The target is a Rieske domain-containing protein from a flowering plant. The site considered here comprises several beta strands and their neighbouring loops.

Target sequence: MQGDPTYLVVENDKTLATYGINAVCTHLGCVVPWNKAENKFLCPCHGSQYNYQGKVVRGPAPLSLALAHADIDEGKVIFVPWAETDFRTGDAPWWS

The binder is a nanobody, with variable loops CDR1, CDR2 and CDR3.

Starting sequence: EVQLVESGGGLVEAGGSLRLSCVASGLTSDTPFMAWFRQVPGQEREFVSHIRWSDGSTYYADSVKGRFTISRDNAKNAMYLQMNELKPDDTAVYYCAALRLVAILPDGEIYILFWGQGTQVTVSS

Computed backbone of the complex, before any changes:
Amino acid sequence: MQGDPTYLVVENDKTLATYGINAVCTHLGCVVPWNKAENKFLCPCHGSQYNYQGKVVRGPAPLSLALAHADIDEGKVIFVPWAETDFRTGDAPWWS
Amino acid sequence: EVQLVESGGGLVEAGGSLRLSCVASGLTSDTPFMAWFRQVPGQEREFVSHIRWSDGSTYYADSVKGRFTISRDNAKNAMYLQMNELKPDDTAVYYCAALRLVAILPDGEIYILFWGQGTQVTVSS
Repeated sequence: MQGDPTYLVVENDKTLATYGINAVCTHLGCVVPWNKAENKFLCPCHGSQYNYQGKVVRGPAPLSLALAHADIDEGKVIFVPWAETDFRTGDAPWWS
Repeated sequence: EVQLVESGGGLVEAGGSLRLSCVASGLTSDTPFMAWFRQVPGQEREFVSHIRWSDGSTYYADSVKGRFTISRDNAKNAMYLQMNELKPDDTAVYYCAALRLVAILPDGEIYILFWGQGTQVTVSS
């Protein structure tokens, strides 16, 4: 997470206020931009797709984008690896 | 595309001063904050200060309050960090950072965080 391109997601009316999504594709490491037309992260290298939370929805990428806790309010901006259950899949985080 | 370029780092004796600059290109009205972070090798990046772009309000980490001043020049798309009374503990690579709005969705908002390349500040005793 340090130095990697990171997206920050602020969800409306959820208990999860803000989290980070590592933008590095889990296939072969391309940086994945947001695609406005598809409302998805769409990897330009091999066509992997991730929803707005970074969950993989189309391969060849085998795994969802890594999550981080992100605290960007008044005191600090900190990225701490997400070690809890991956709320997108129900599984343990593959990155921890 | 947003690009951030830091300058002004260097070697200075304890008690001295430096002024860091960050010049941004590609900034849009979507940028809510610009910030300074610093990093010592082997440690996580530490927040130093930020400035809200809309109203110019400022925030400082406790370790730098009273010694560092963040400011901006909207005409030049530039942000500055005036660092006074420098201590050896202030030695680090200093990074400029900016948030940009990427998407507004029914379920939430997405931002991307941009980083500059960093500028080294070394404070000798």

All structures and binding outcomes here are computed, and none comes from an experiment. Numbering runs sequentially along each chain, not by an antibody scheme. Mutations always belong to the binder and are made on the current lead, initially the starting sequence.

## Design 1

What is your best estimate: do p.His50Met, p.Leu105Val, p.Pro106Val and p.Gly108Arg strengthen, weaken or preserve binding?

Prediction: They preserve it, and the starting design stays. In CDR2, Met50 reaches target Ile72 and Val77; in CDR3, Arg108 forms a salt bridge with target Glu11. Losses, including the backbone hydrogen bond from binder position 106 to target Asn12, may offset these gains.

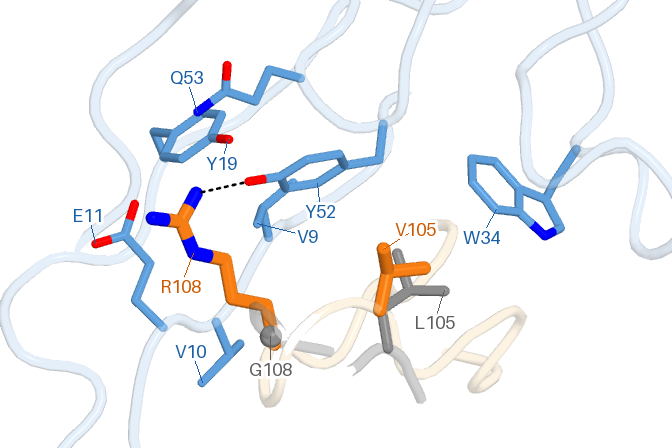
Mutations p.Gly108Arg and p.Leu105Val (old side chains gray, new orange) with target Glu11, Trp34 and Tyr52 (blue). Each close-up shows one of several predicted models, with close polar atoms joined by dashes; only those that persist from model to model count as bonds in the text.

## Design 2

After p.Val102Arg and p.Asp107Leu, how well does this nanobody bind?

Prediction: Probably far less well. In the current lead's CDR3, Val102 rests against target Tyr7 and Trp34, while Asp107 bonds to target Asn12 through its backbone. Arginine may suit that aromatic patch poorly, but no reliable complex emerges to show it.

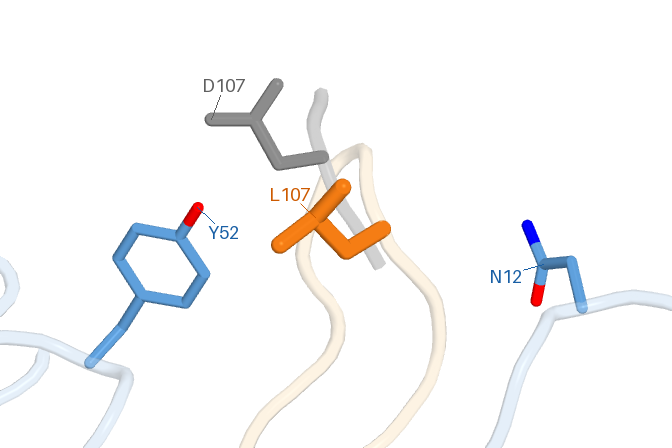
Mutation p.Asp107Leu with target Asn12 and Tyr52.

## Design 3

Does the variant with p.His50Thr, p.Arg52Tyr and p.Asp107Gln bind more tightly than the current lead?

Prediction: Yes, and it becomes the current lead. Two previously idle CDR2 positions engage target Gly75: Thr50 hydrogen-bonds to its backbone, and binder Tyr52 lies against it. Glycine, lacking a side chain, allows such close approach. In CDR3, Gln107 keeps the aspartate's contacts without its charge.

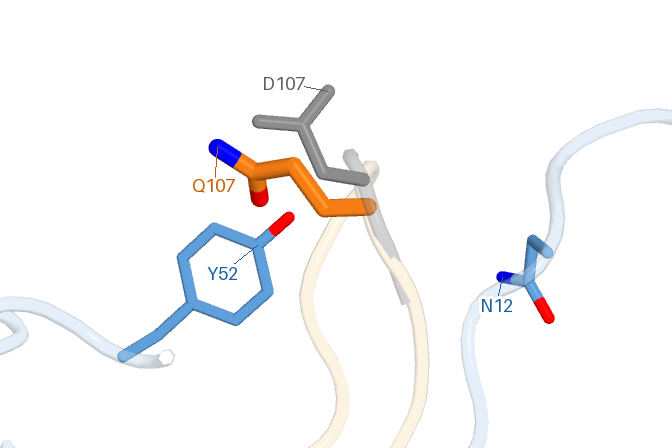
Mutation p.Asp107Gln with target Asn12 and Tyr52.

## Design 4

Do p.Leu105Trp and p.Leu113Tyr weaken the interaction?

Prediction: Yes, they weaken it. In CDR3, Trp105 finds no new partners, and Tyr113 trades packing against target Thr6 and Leu8 for Val77. Framework residues Phe37 and Phe47 both lose target Val77, suggesting that the larger ring displaces them.

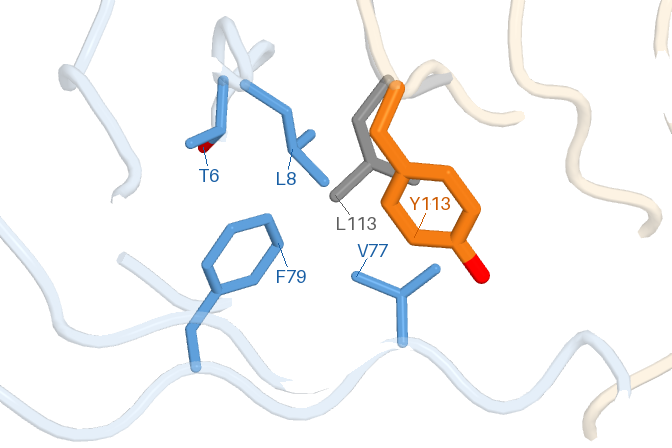
Mutation p.Leu113Tyr with target Thr6, Leu8, Val77 and Phe79.

## Design 5

Do p.Leu105Met and p.Ile110Arg improve binding?

Prediction: No, this is a regression. In CDR3, Met105 keeps the leucine's partners, but Arg110 touches only target Val9, whereas isoleucine nestled among target Tyr7, Trp34, Phe41 and Tyr52. A charged group probably fits this aromatic pocket badly.

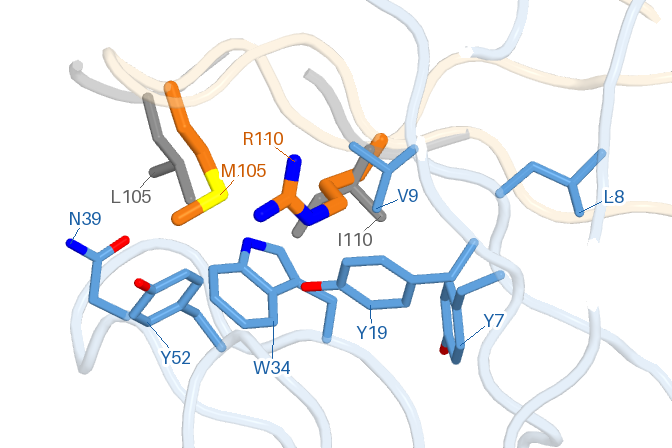
Mutations p.Ile110Arg and p.Leu105Met with target Tyr7, Val9, Trp34 and Tyr52.

## Design 6

Were the binder to carry p.Thr50His, p.Tyr52Arg, p.Leu99Ile and p.Gln107Asp, how would it fare?

Prediction: Likely worse than the current lead. Three mutations undo Design 3. Binder His50 still bonds to target Gly75, but binder Arg52 loses the tyrosine's contact there. In CDR3, Ile99 gives up target Leu8. Either loss could contribute.

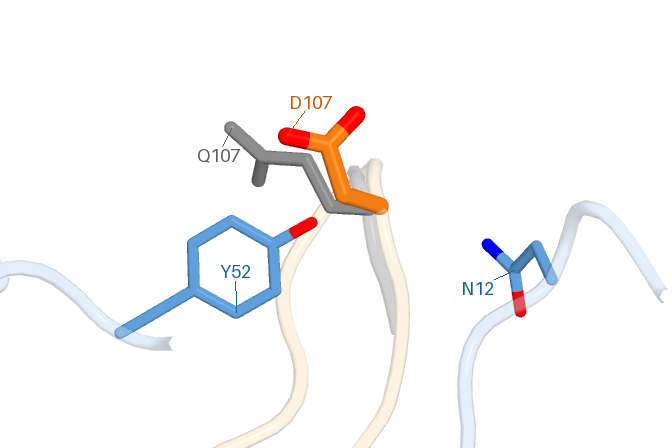
Mutation p.Gln107Asp with target Asn12 and Tyr52.

## Design 7

Would you expect p.Phe33Val and p.Ile112Leu to strengthen, weaken or preserve binding?

Prediction: They preserve it, and neither is kept. In CDR1, Val33 loses the ring's contact with target Val77, while CDR3's Leu112 still meets target Tyr7. The ring seems dispensable, though new contacts elsewhere may compensate.

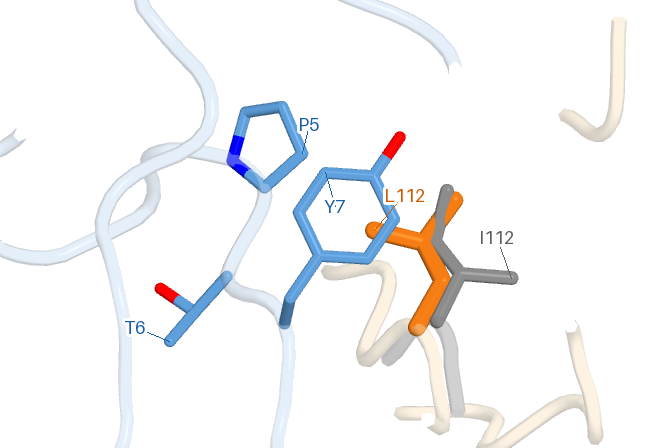
Mutation p.Ile112Leu with target Pro5, Thr6 and Tyr7.

## Design 8

After p.Glu109Pro, p.Ile110Leu and p.Ile112Val, how well does the nanobody bind?

Prediction: Probably less well than before. Along CDR3, Pro109 retains the backbone bond to target Val10, Leu110 exchanges target Tyr52 for Val9, and Val112 still touches target Tyr7. These modest shifts do not explain the decline.

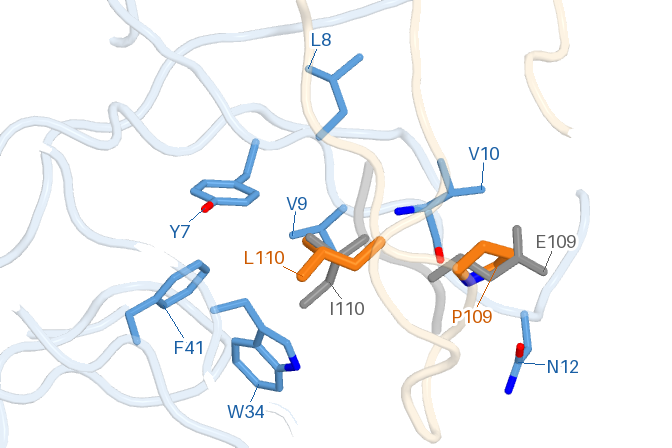
Mutations p.Ile110Leu and p.Glu109Pro with target Tyr7, Val10, Trp34 and Phe41.

## Design 9

With p.Leu105Arg, p.Gly108Glu, p.Tyr111Asn and p.Ile112Gln, is binding tighter than in the current lead?

Prediction: No, it is far weaker. Three CDR3 side chains that covered target Tyr7, Val10, Trp34 and Tyr52 become more polar, and a glycine becomes charged. Lost hydrophobic burial is plausible, but the binder cannot be placed with confidence.

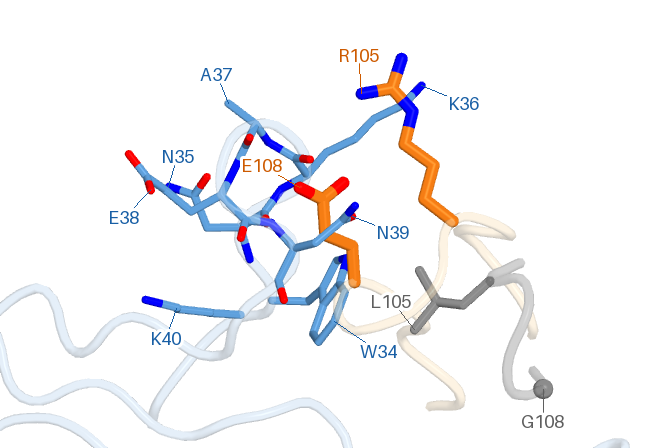
Mutations p.Leu105Arg and p.Gly108Glu, overlaid on the earlier pose, with target Trp34 and Lys36.

## Design 10

Do p.Tyr52Arg, p.Tyr59Phe and p.Ile110Arg weaken the interaction?

Prediction: Yes, greatly. In CDR2, Arg52 loses target Gly75 and Phe59 loses target Glu74. Binder Arg110 again abandons the aromatic pocket, now gaining hydrogen bonds and a salt bridge with target Glu11. These apparently cannot repay the lost packing.

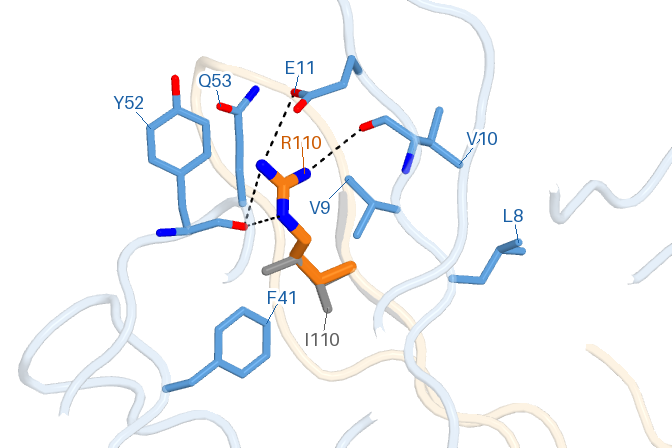
Mutation p.Ile110Arg with target Val9, Val10, Glu11 and Tyr52.

## Design 11

Are p.Leu99Met and p.Leu113Met an improvement?

Prediction: No, binding is neither better nor worse, and the current lead stays. In CDR3, Met99 adds target Ile72, while Met113 keeps target Phe79 but stops packing against Thr6 and Leu8. Flexible, nonpolar methionine seems an adequate substitute.

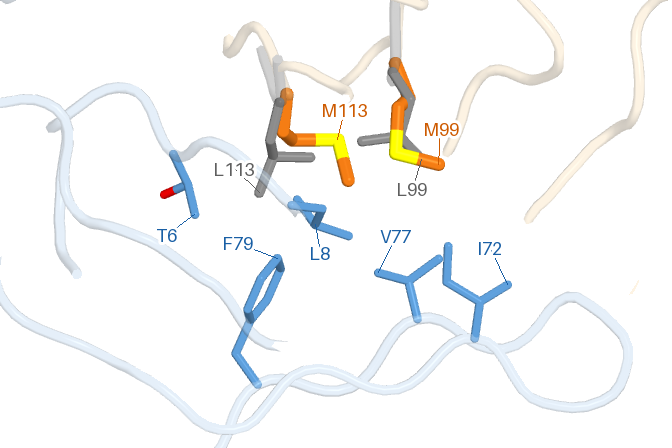
Mutations p.Leu113Met and p.Leu99Met with target Leu8, Ile72 and Phe79.

## Design 12

By your estimate, do p.Pro32Lys and p.Phe33Leu strengthen, weaken or preserve binding?

Prediction: They strengthen it, and both are carried forward. In CDR1, Lys32 reaches target Ile72, presumably through its hydrocarbon stem, where proline had no lasting contact. Binder Leu33 only grazes target Val77, which phenylalanine rested on. With other contacts both gained and lost, the cause is uncertain.

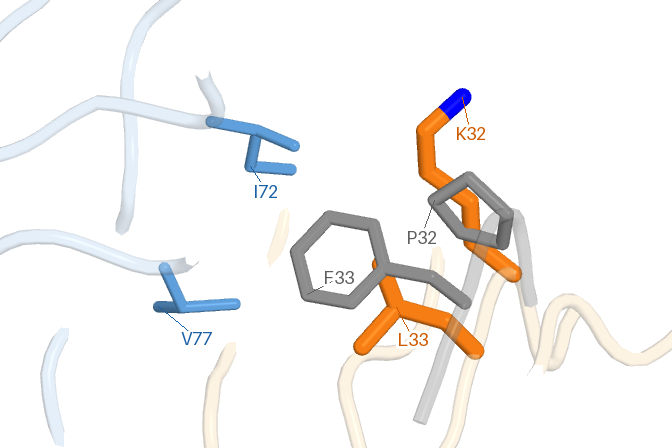
Mutations p.Phe33Leu and p.Pro32Lys with target Ile72 and Val77.

## Design 13

After p.Leu33Pro, p.Leu99Ala, p.Glu109Trp and p.Leu113His, how well does the nanobody bind?

Prediction: Probably much less well. In the current lead, Leu99 and Leu113 cover target Leu8, Ile72 and Phe79. Shrinking one and making the other polar may uncover that patch, though there is no dependable structure to check.

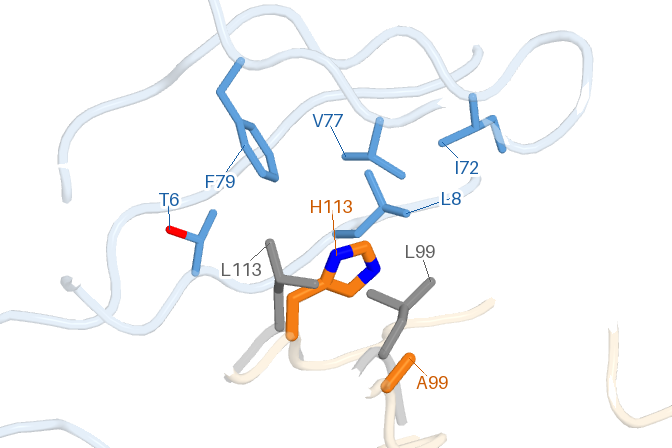
Mutations p.Leu113His and p.Leu99Ala with target Leu8, Ile72 and Phe79.

## Design 14

Does the variant with p.Gln107Asp and p.Ile112Leu bind more tightly than the current lead?

Prediction: No, binding is weaker. Both CDR3 positions keep their partners, and Leu112 adds target Pro5, so contacts offer no explanation. Since Design 7 tolerates that leucine, suspicion falls on the aspartate, perhaps through repulsion from target Glu11.

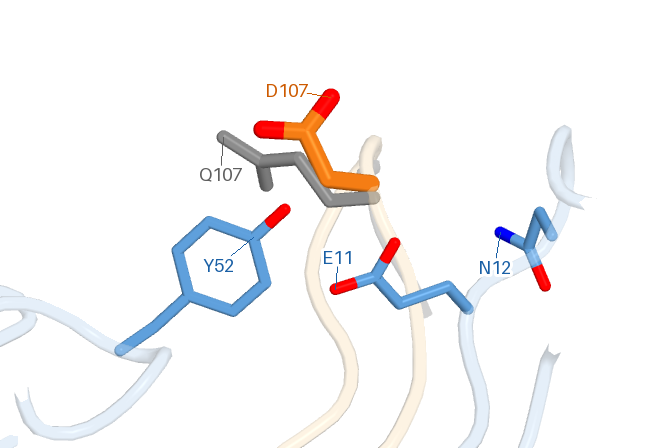
Mutation p.Gln107Asp with target Glu11, Asn12 and Tyr52.

## Design 15

Do p.Thr50Pro and p.Ile110Lys weaken the interaction?

Prediction: Yes, severely. Proline removes the CDR2 hydroxyl available to target Gly75 and may distort its own strand, while lysine brings charge to the aromatic pocket. Both explanations are conjecture, as no convincing complex forms in the model.

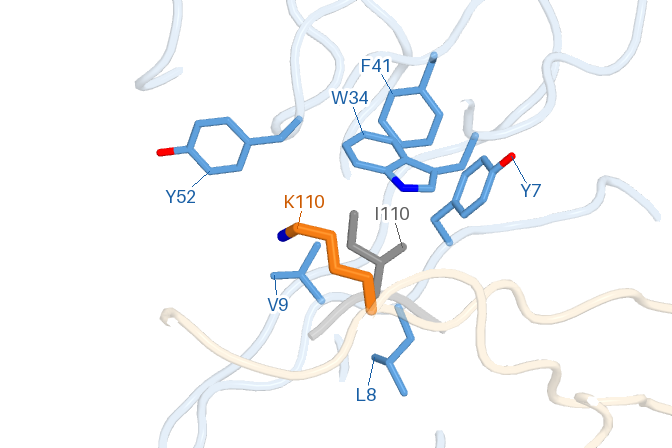
Mutation p.Ile110Lys with target Tyr7, Trp34, Phe41 and Tyr52.

## Design 16

Were the binder to carry p.Thr50His, p.Val102Thr, p.Glu109Val and p.Ile110Leu, how would it fare?

Prediction: Likely better, and it becomes the current lead. Binder His50 keeps the bond to target Gly75, adds one to the backbone of target Glu74, and rests against target Ile72. In CDR3, Thr102 loses target Tyr7, Leu110 loses target Tyr52, and Val109 preserves backbone pairing. Histidine may drive the gain, but it is not tested alone and also appears in Design 6.

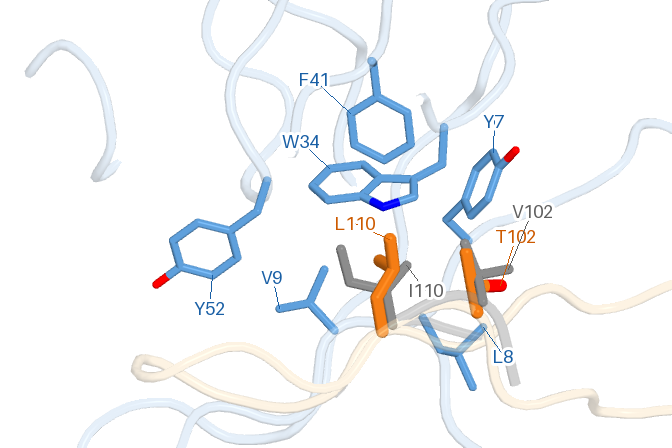
Mutations p.Ile110Leu and p.Val102Thr with target Tyr7, Trp34 and Phe41.

## Design 17

Do p.Ala103Val, p.Gln107Ile and p.Leu110Tyr improve binding?

Prediction: No, this is a large regression. In CDR3, Val103 still touches target Trp34, but Ile107 loses the backbone bond to target Asn12. Binder Tyr110 leaves target Tyr7 and Trp34 for Val9 and Tyr52, suggesting that its ring is too bulky to sit as leucine does.

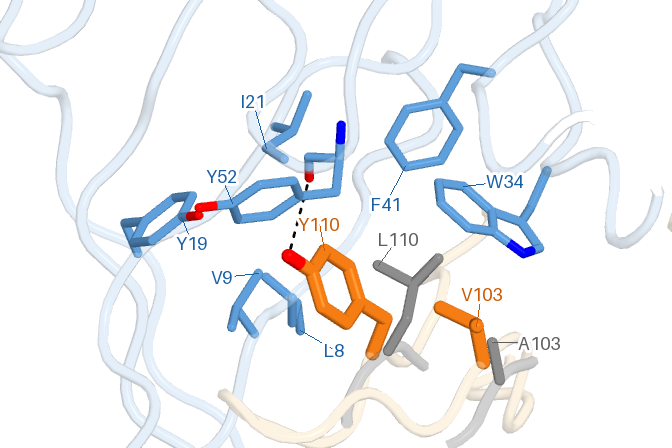
Mutations p.Leu110Tyr and p.Ala103Val with target Val9, Trp34, Phe41 and Tyr52.

## Design 18

How would a binder carrying p.Tyr52Arg, p.Leu110Ile and p.Ile112Pro fare against the current lead?

Prediction: Likely far worse. Binder Tyr52, which now hydrogen-bonds to target Asp73 and Glu74, is removed. Isoleucine served earlier leads at position 110, so it is a less likely culprit than Pro112, which could disrupt the CDR3 strand beside target Tyr7. No trustworthy pose settles the matter.

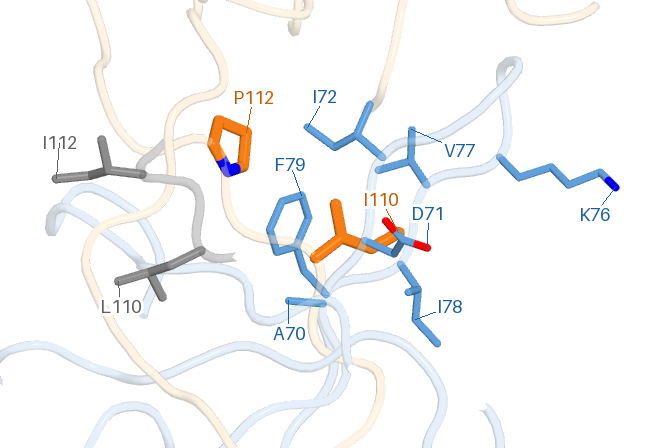
Mutations p.Leu110Ile and p.Ile112Pro, overlaid on the earlier pose, with target Ile72, Val77 and Phe79.

## What the target wants

Design 16 is the best overall, with predicted binding far better than the start. It carries p.Pro32Lys, p.Phe33Leu, p.Arg52Tyr, p.Val102Thr, p.Asp107Gln, p.Glu109Val and p.Ile110Leu, with its original His50 restored.

Final sequence: EVQLVESGGGLVEAGGSLRLSCVASGLTSDTKLMAWFRQVPGQEREFVSHIYWSDGSTYYADSVKGRFTISRDNAKNAMYLQMNELKPDDTAVYYCAALRLTAILPQGVLYILFWGQGTQVTVSS

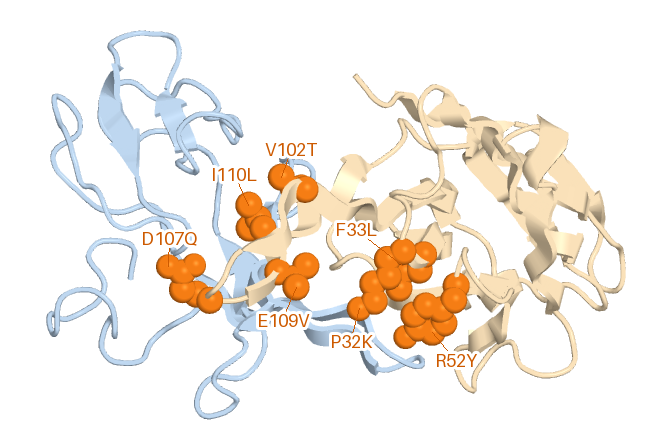
The final complex, with the target pale blue, the binder pale orange and side chains that differ from the start as orange spheres.

The predictions favor a CDR3 that pairs like an extra strand, with binder positions 107, 109, 111 and 113 bonding to the backbone of target Asn12, Val10, Leu8 and Thr6. They favor isoleucine or leucine at binder position 110 for the aromatic pocket, aliphatic side chains at 99, 105, 112 and 113, and glutamine over aspartate at 107. In CDR2, His50 with Tyr52 suits the target loop from Asp73 to Gly75, while framework Phe37 and Phe47 cover the surface around target Val77.

They disfavor charge or a bulky ring at binder position 110, polar replacements across CDR3's hydrophobic face, and proline in the pairing strand. Because every design combines mutations, these preferences for single positions remain inferences.